# Side-chain variants of a minibinder against a DUF739 family protein

The target was a DUF739 family protein with the sequence: MTNTVRLNERIKKFGLKKGWIADRLHLSSYGFRRKLWNKSQFKAGEIKMLCELLGIVSLEEISGIFFNDDVDEKTT

The starting minibinder had the sequence: SERLDKLLMAVLKLLKRGRFTFDAVVAALKRYLTPEQFDEVMREYRRQKAKRPGDPAGPVAAQVTLNFVFRMFQ

The predicted pose of the binder on its target:
């Protein structure tokens, strides 16, 4: 339920490597990519670390990135 | 834990949909926390609310809950 586009844009903005982020989350690069593309879900501790690494502070940002409820809907 | 993951998702859902009333947050806390954890969060909520008596209860409770979940993971 992660907004993959917003999270990828945030990672790119901060100039971080996905492999480095995966290591900080105690994930393989494969495991991180699975979660990033919603094949698995980030755990609360992983979300905490992502927020710390990427400066994600406000309640709107956290909920907007990590709760994406349009997965099953097509909205025009 | 799985319960804390679910609590986080419940709070984020409430925040995303703009329906984070005090009662909704408390219901989520009761559903996913042990009685000891619930009491801990409610103590912190009361402490924070006393500092900001004019702030709405729902957002204060949501912030306290988020902080609690994050503190359980170092």
């Amino acid at each position: 339920m992660t907004n993959t586009v917003r999270l990828n844009e945030r990672i790119k903005k901060f100039g971080l490597k996905k492999g480095w982020i995966a290591d900080r989350l105690h994930l393989s690069s494969y495991g991180f990519r699975r979660k990033l593309w919603n094949k698995s879900q980030f755990k609360a501790g992983e979300i905490k670390m992502l927020c710390e690494l990427l400066g994600i502070v406000s309640l709107e940002e956290i909920s907007g990135i990590f709760f994406n409820d349009d997965v099953d809907e097509k909205t025009t | 834990s799985e319960r804390l993951d679910k609590l986080l998702m419940a709070v984020l859902k409430l925040l995303k949909r703009g329906r984070f009333t005090f009662d909704a947050v408390v219901a989520a806390l009761k559903r996913y926390l042990t009685p000891e954890q619930f009491d801990e969060v409610m103590r912190e909520y009361r402490r924070q609310k006393a500092k900001r008596p004019g702030d709405p209860a729902g957002p204060v409770a949501a912030q306290v809950t988020l902080n609690f979940v994050f503190r359980m993971f170092q």

All structures and binding outcomes described here came from computation, and none was measured.

1. The first candidate carried Q63→M and ranked lower than the starting design, which remained the template, the best design so far. In helix 4 of the binder, Q63 had rested against target L59. Methionine might seem a natural partner for leucine, but the candidate could not be placed reliably on the target, so there were no new contacts from which to explain the result.

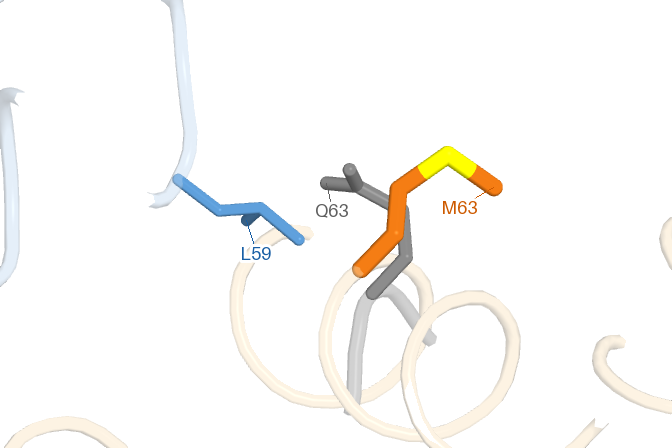
Binder edit Q63→M beside target L59, with the old side chain in gray, the new one in orange and target residues in blue. In every panel, a dashed line is a polar contact in that particular model; the text counts only contacts that most of the models share.

2. With L15→S in helix 1, predicted binding was reduced. Binder L15 had lain against target L59 and S63; serine still reached the former and formed a hydrogen bond to the latter. Elsewhere, binder F70 gained contact with target I62, while binder L12 lost target F66 and binder Q63 lost target L59. The hydrogen bond apparently did not repay the loss of nonpolar bulk.

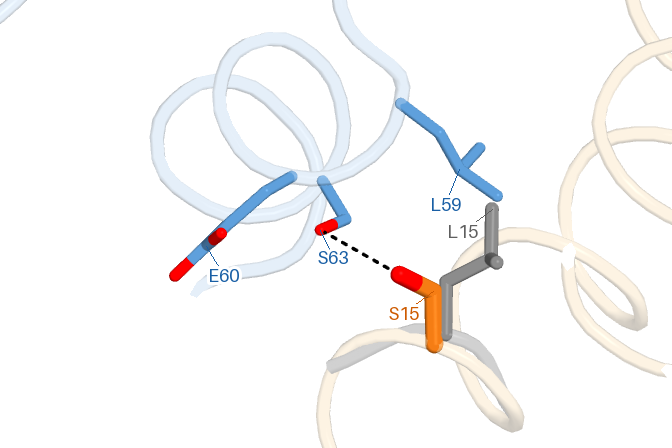
Binder edit L15→S with target L59, E60 and S63.

3. The edit L15→I was computed to be favorable, and this candidate became the template. Isoleucine met the same target residues as leucine, L59 and S63, and neighboring binder K16 gained a salt bridge to target D70. Considered alongside serine, this suggested that position 15 needed a substantial hydrophobic side chain, with the branching of isoleucine perhaps giving the closer fit.

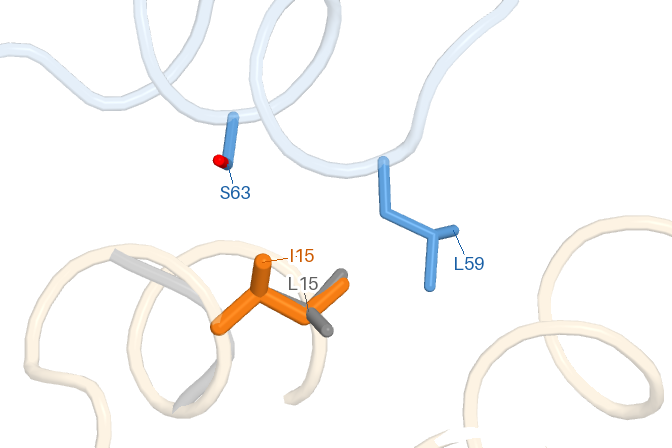
Binder edit L15→I with target L59 and S63.

4. Predicted affinity fell sharply with K13→I in helix 1. The binder lysine had lain against target F67, whereas the isoleucine candidate yielded no dependable bound structure. Lysine can lay its flexible chain along an aromatic ring while keeping its charge in water, an arrangement that a shorter, branched, uncharged residue probably could not reproduce.

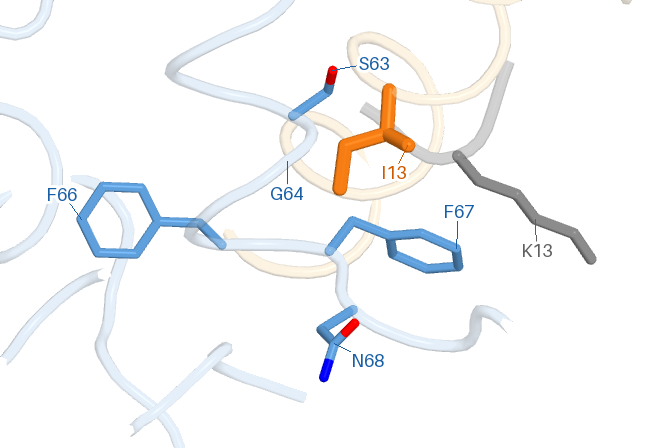
Binder edit K13→I, laid onto the earlier design's pose, with target S63, G64, F66, F67 and N68.

5. P59→R, in helix 4, was predicted to be advantageous and was carried forward. The binder proline had only grazed target L59. Arginine settled against that leucine and also formed a salt bridge with target E60. Its long aliphatic stem and positive tip seemed well matched to a patch where a hydrophobic residue adjoined an acidic one.

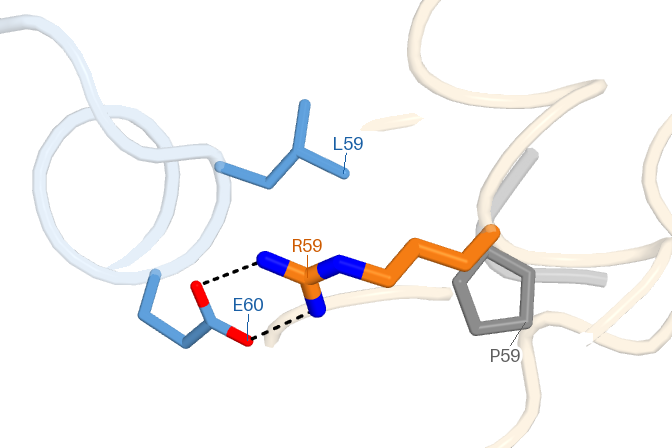
Binder edit P59→R beside target L59 and E60.

6. The candidate bearing K13→W ranked far lower than the template. Tryptophan contacted target F67, as lysine had, so the contacts alone did not account for the drop. Together with the isoleucine result, it suggested that hydrophobic surface was insufficient at binder position 13, and that charge or flexibility mattered.

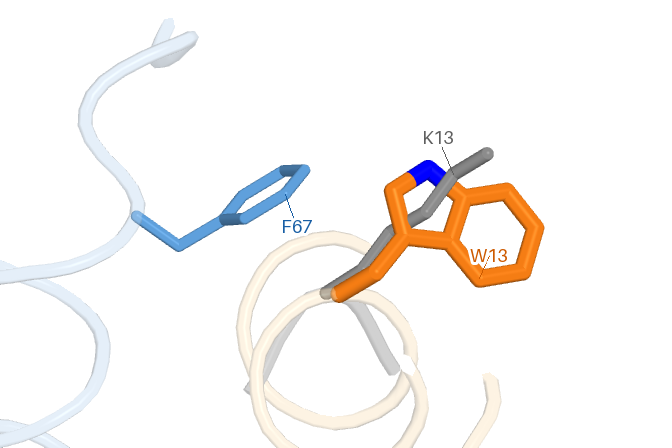
Binder edit K13→W beside target F67.

7. The paired helix 1 edits M9→H + L12→F were predicted to be strongly damaging. Binder M9 had skimmed target I47, F66 and F67, and histidine leaned on F67. At binder position 12, phenylalanine kept target I62, S63 and F67 but exchanged F66 for L59. Binder L8 switched from target I47 to F67, binder D5 lost its packing against target K43, and binder K13 lost target F67. The helix seemed to have been reseated, although neither edit could be blamed individually.

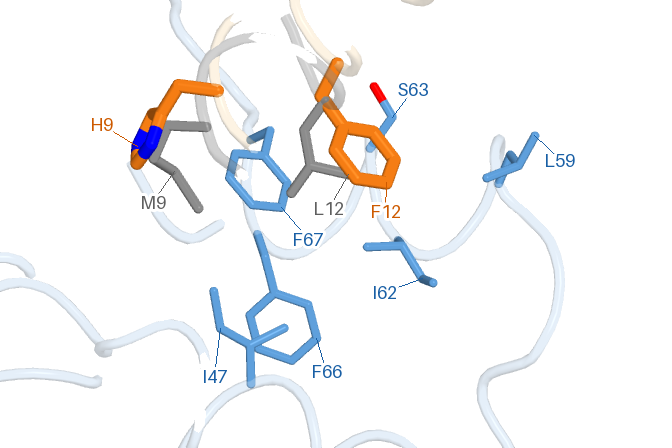
Binder edits M9→H + L12→F with target I47, L59, I62, S63, F66 and F67.

8. R59→A was computed to be unfavorable, and the template kept its arginine. Alanine made only glancing contact with target L59 and could not form the salt bridge to target E60. It thus resembled the original proline, which suggested that the earlier gain had come from the interactions of arginine and not merely from removing proline from a helix.

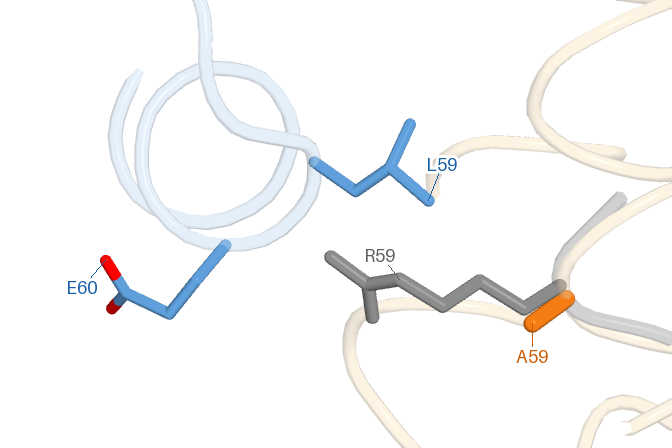
Binder edit R59→A with target L59 and E60.

9. Predicted binding was reduced by Q63→I. Isoleucine sat against target L59 just as the binder glutamine had, leaving no evident cause in the contacts. Since methionine had also ranked lower, the polar amide may have suited this position better than a nonpolar group, perhaps because the site remained partly exposed to water.

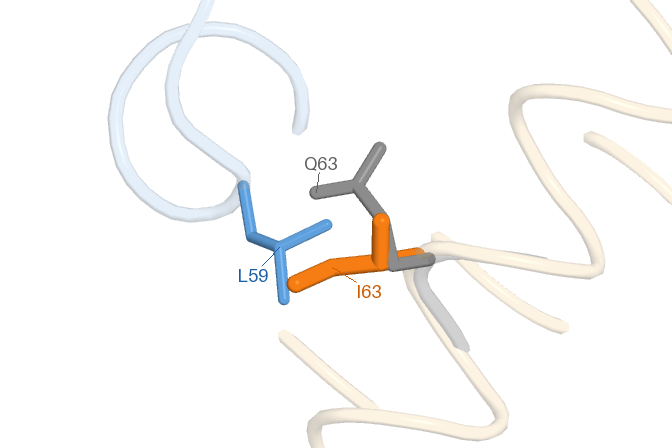
Binder edit Q63→I beside target L59.

10. With F73→A, near the end of helix 4, the candidate ranked higher and became the template. The binder phenylalanine had covered target A44 and G45, while alanine touched only A44. The gain therefore came with less contact. One possible reading was that a bulky ring fitted awkwardly over these small residues, where the target backbone lay near the surface.

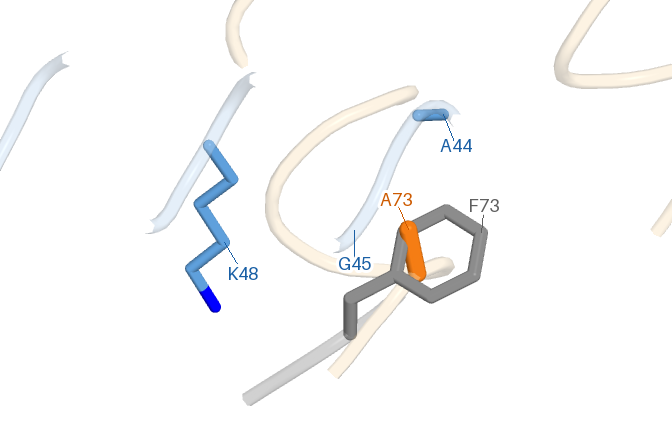
Binder edit F73→A with target A44, G45 and K48.

11. Predicted affinity fell with L8→V in helix 1. The binder leucine had spanned target A44 and I47, but valine retained only A44. Being a carbon shorter, it apparently could not reach the target isoleucine, and its weaker preference for helices may have added to the cost.

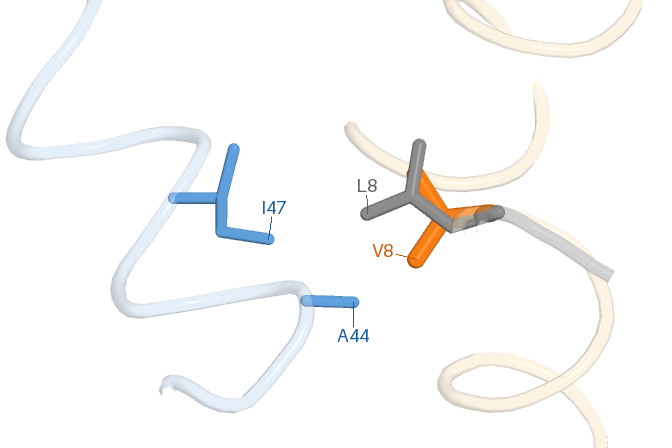
Binder edit L8→V with target A44 and I47.

12. L66→Y, in helix 4, was computed to be highly unfavorable. Binder L66 had only brushed target L59 and I62, and tyrosine pressed against both. At the same time, binder L12 lost target F66 and binder R59 lost its packing against target L59. The large ring probably crowded the interface, making its own contacts at the expense of others.

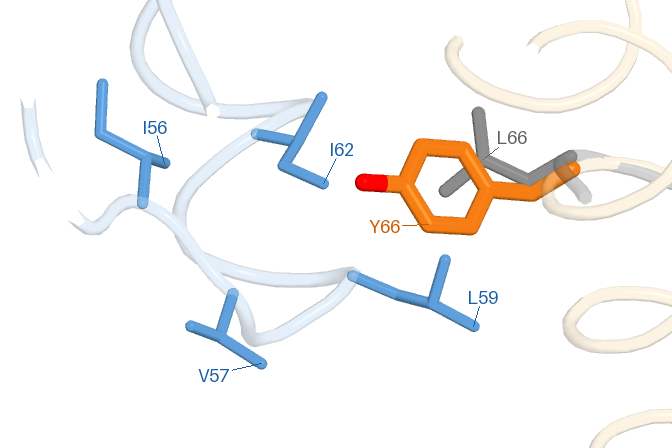
Binder edit L66→Y with target I56, V57, L59 and I62.

13. Predicted binding was improved by F20→L + L66→I, and both edits entered the template. Binder position 20, in a loop, stayed in marginal contact with target L59. At binder position 66, isoleucine kept a light touch on target L59 and gave up the one on I62. These small differences did not explain the gain, which may have involved packing within the binder and could not be assigned to either edit.

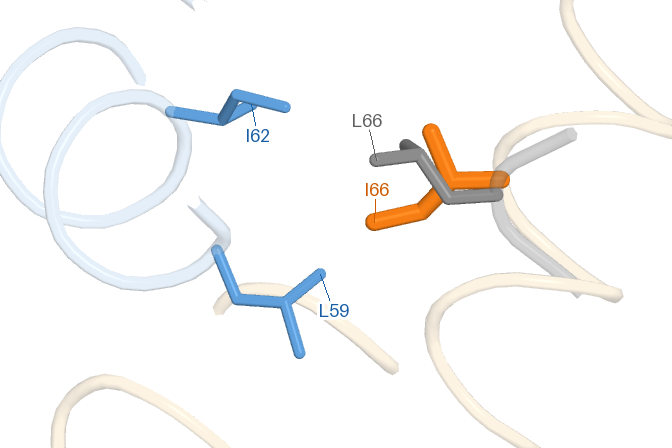
Binder edit L66→I with target L59 and I62.

14. K13→R was predicted to be tolerated, ranking about level with the template, which retained lysine. Arginine preserved the contact with target F67. Set against the large losses with isoleucine and tryptophan, this supported the inference that binder position 13 favored a long, flexible, positively charged side chain.

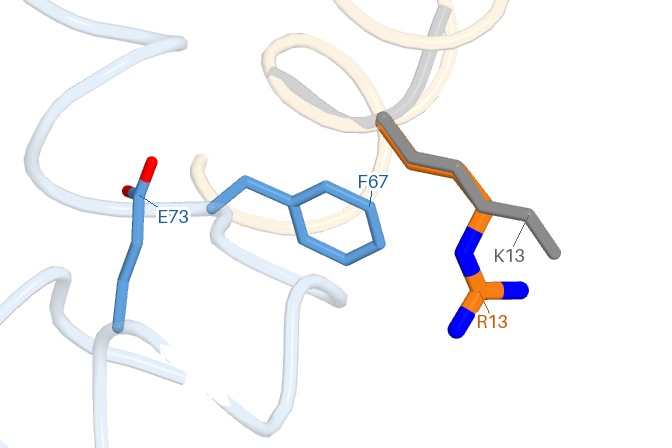
Binder edit K13→R with target F67 and E73.

15. The candidate with R59→Q + A73→Y ranked lower. At binder position 59, glutamine lacked the salt bridge to target E60 and scarcely reached target L59. At position 73, tyrosine extended from target A44 onto G45, much as phenylalanine had. Earlier single edits made both the lost charge and the restored ring plausible causes, but their shares could not be separated.

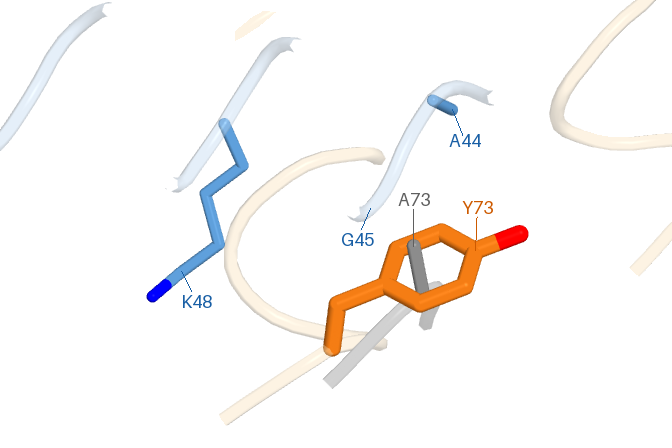
Binder edit A73→Y with target A44, G45 and K48.

16. L12→S + F70→P was predicted to be severely damaging. Binder L12 had nestled among target I62, S63, F66 and F67, while binder F70 had lain against target I47 and K48, with a hydrogen bond from its backbone to that lysine. No trustworthy bound arrangement emerged for the candidate. Serine removed hydrophobic surface, and proline removed a ring and could have distorted helix 4, so either edit or both might have been responsible.

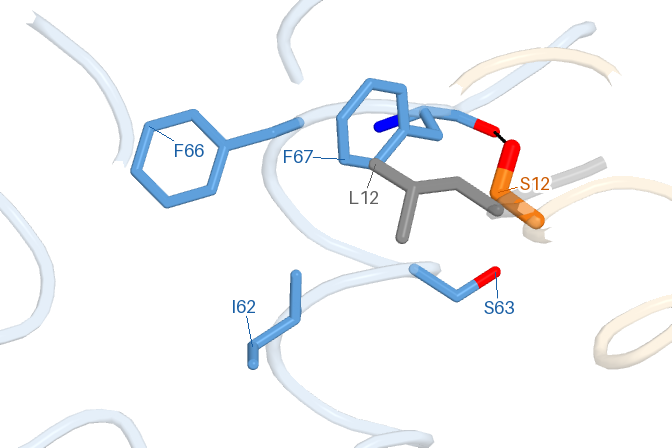
Binder edit L12→S with target I62, S63, F66 and F67.

17. After K16→R + L33→G, predicted binding was essentially unchanged, and neither edit was kept. In helix 1, binder K16 had contacted target F67; arginine did so too, added target S63 and G64, and formed a hydrogen bond to the F67 backbone. Binder position 33, in a loop, had no persistent target contact before or after. The added interactions either mattered little or were offset by the glycine.

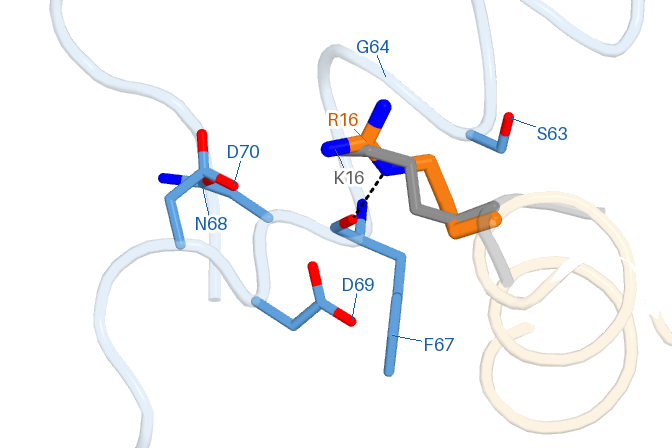
Binder edit K16→R with target S63, G64, F67, N68, D69 and D70.

The best design overall was candidate 13, which carried L15→I + F20→L + P59→R + L66→I + F73→A. It ranked far higher than the starting design, and its interface was predicted with confidence.

Its sequence was: SERLDKLLMAVLKLIKRGRLTFDAVVAALKRYLTPEQFDEVMREYRRQKAKRPGDPAGRVAAQVTINFVFRMAQ

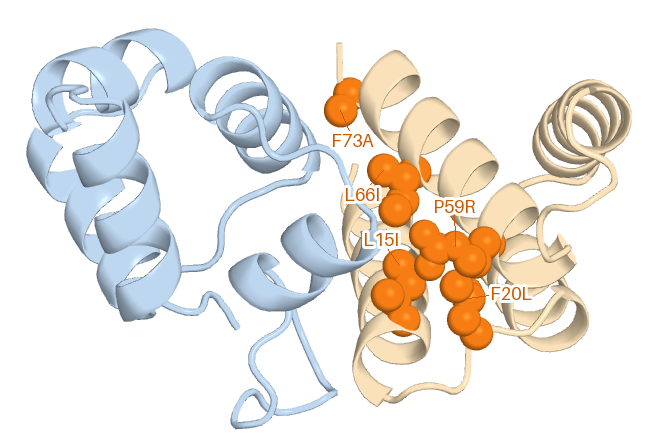
The whole final complex, with the target in pale blue, the binder in pale orange and side chains that differ from the start as orange spheres.

The predictions favored a binder that presented medium-sized aliphatic side chains from helix 1. Binder L8 reached target A44 and I47, binder L12 lay among target I62, S63, F66 and F67, and binder I15 met target L59 and S63. From helix 4, binder F70 lay against target I47 and K48, while alanine was preferred at position 73, opposite target A44. Positions 12 and 70 were edited only in combinations, so their importance was inferred partly from their contacts.

Charged and polar residues complemented this hydrophobic surface. The predictions favored arginine at binder position 59, facing target L59 and E60, lysine or arginine at position 13, beside target F67, and glutamine at position 63. Binder K16 also rested on target F67, and binder D5, which was never varied, contacted target K43 and hydrogen-bonded to the backbone of target A44.

The choices to avoid, according to the predictions, were smaller side chains at binder positions 8 and 15, hydrophobic replacements at 13 and 63, loss of the arginine at 59, and aromatic rings at 66 and 73. A side chain of suitable size and charge was a better guide to predicted binding than additional contact alone.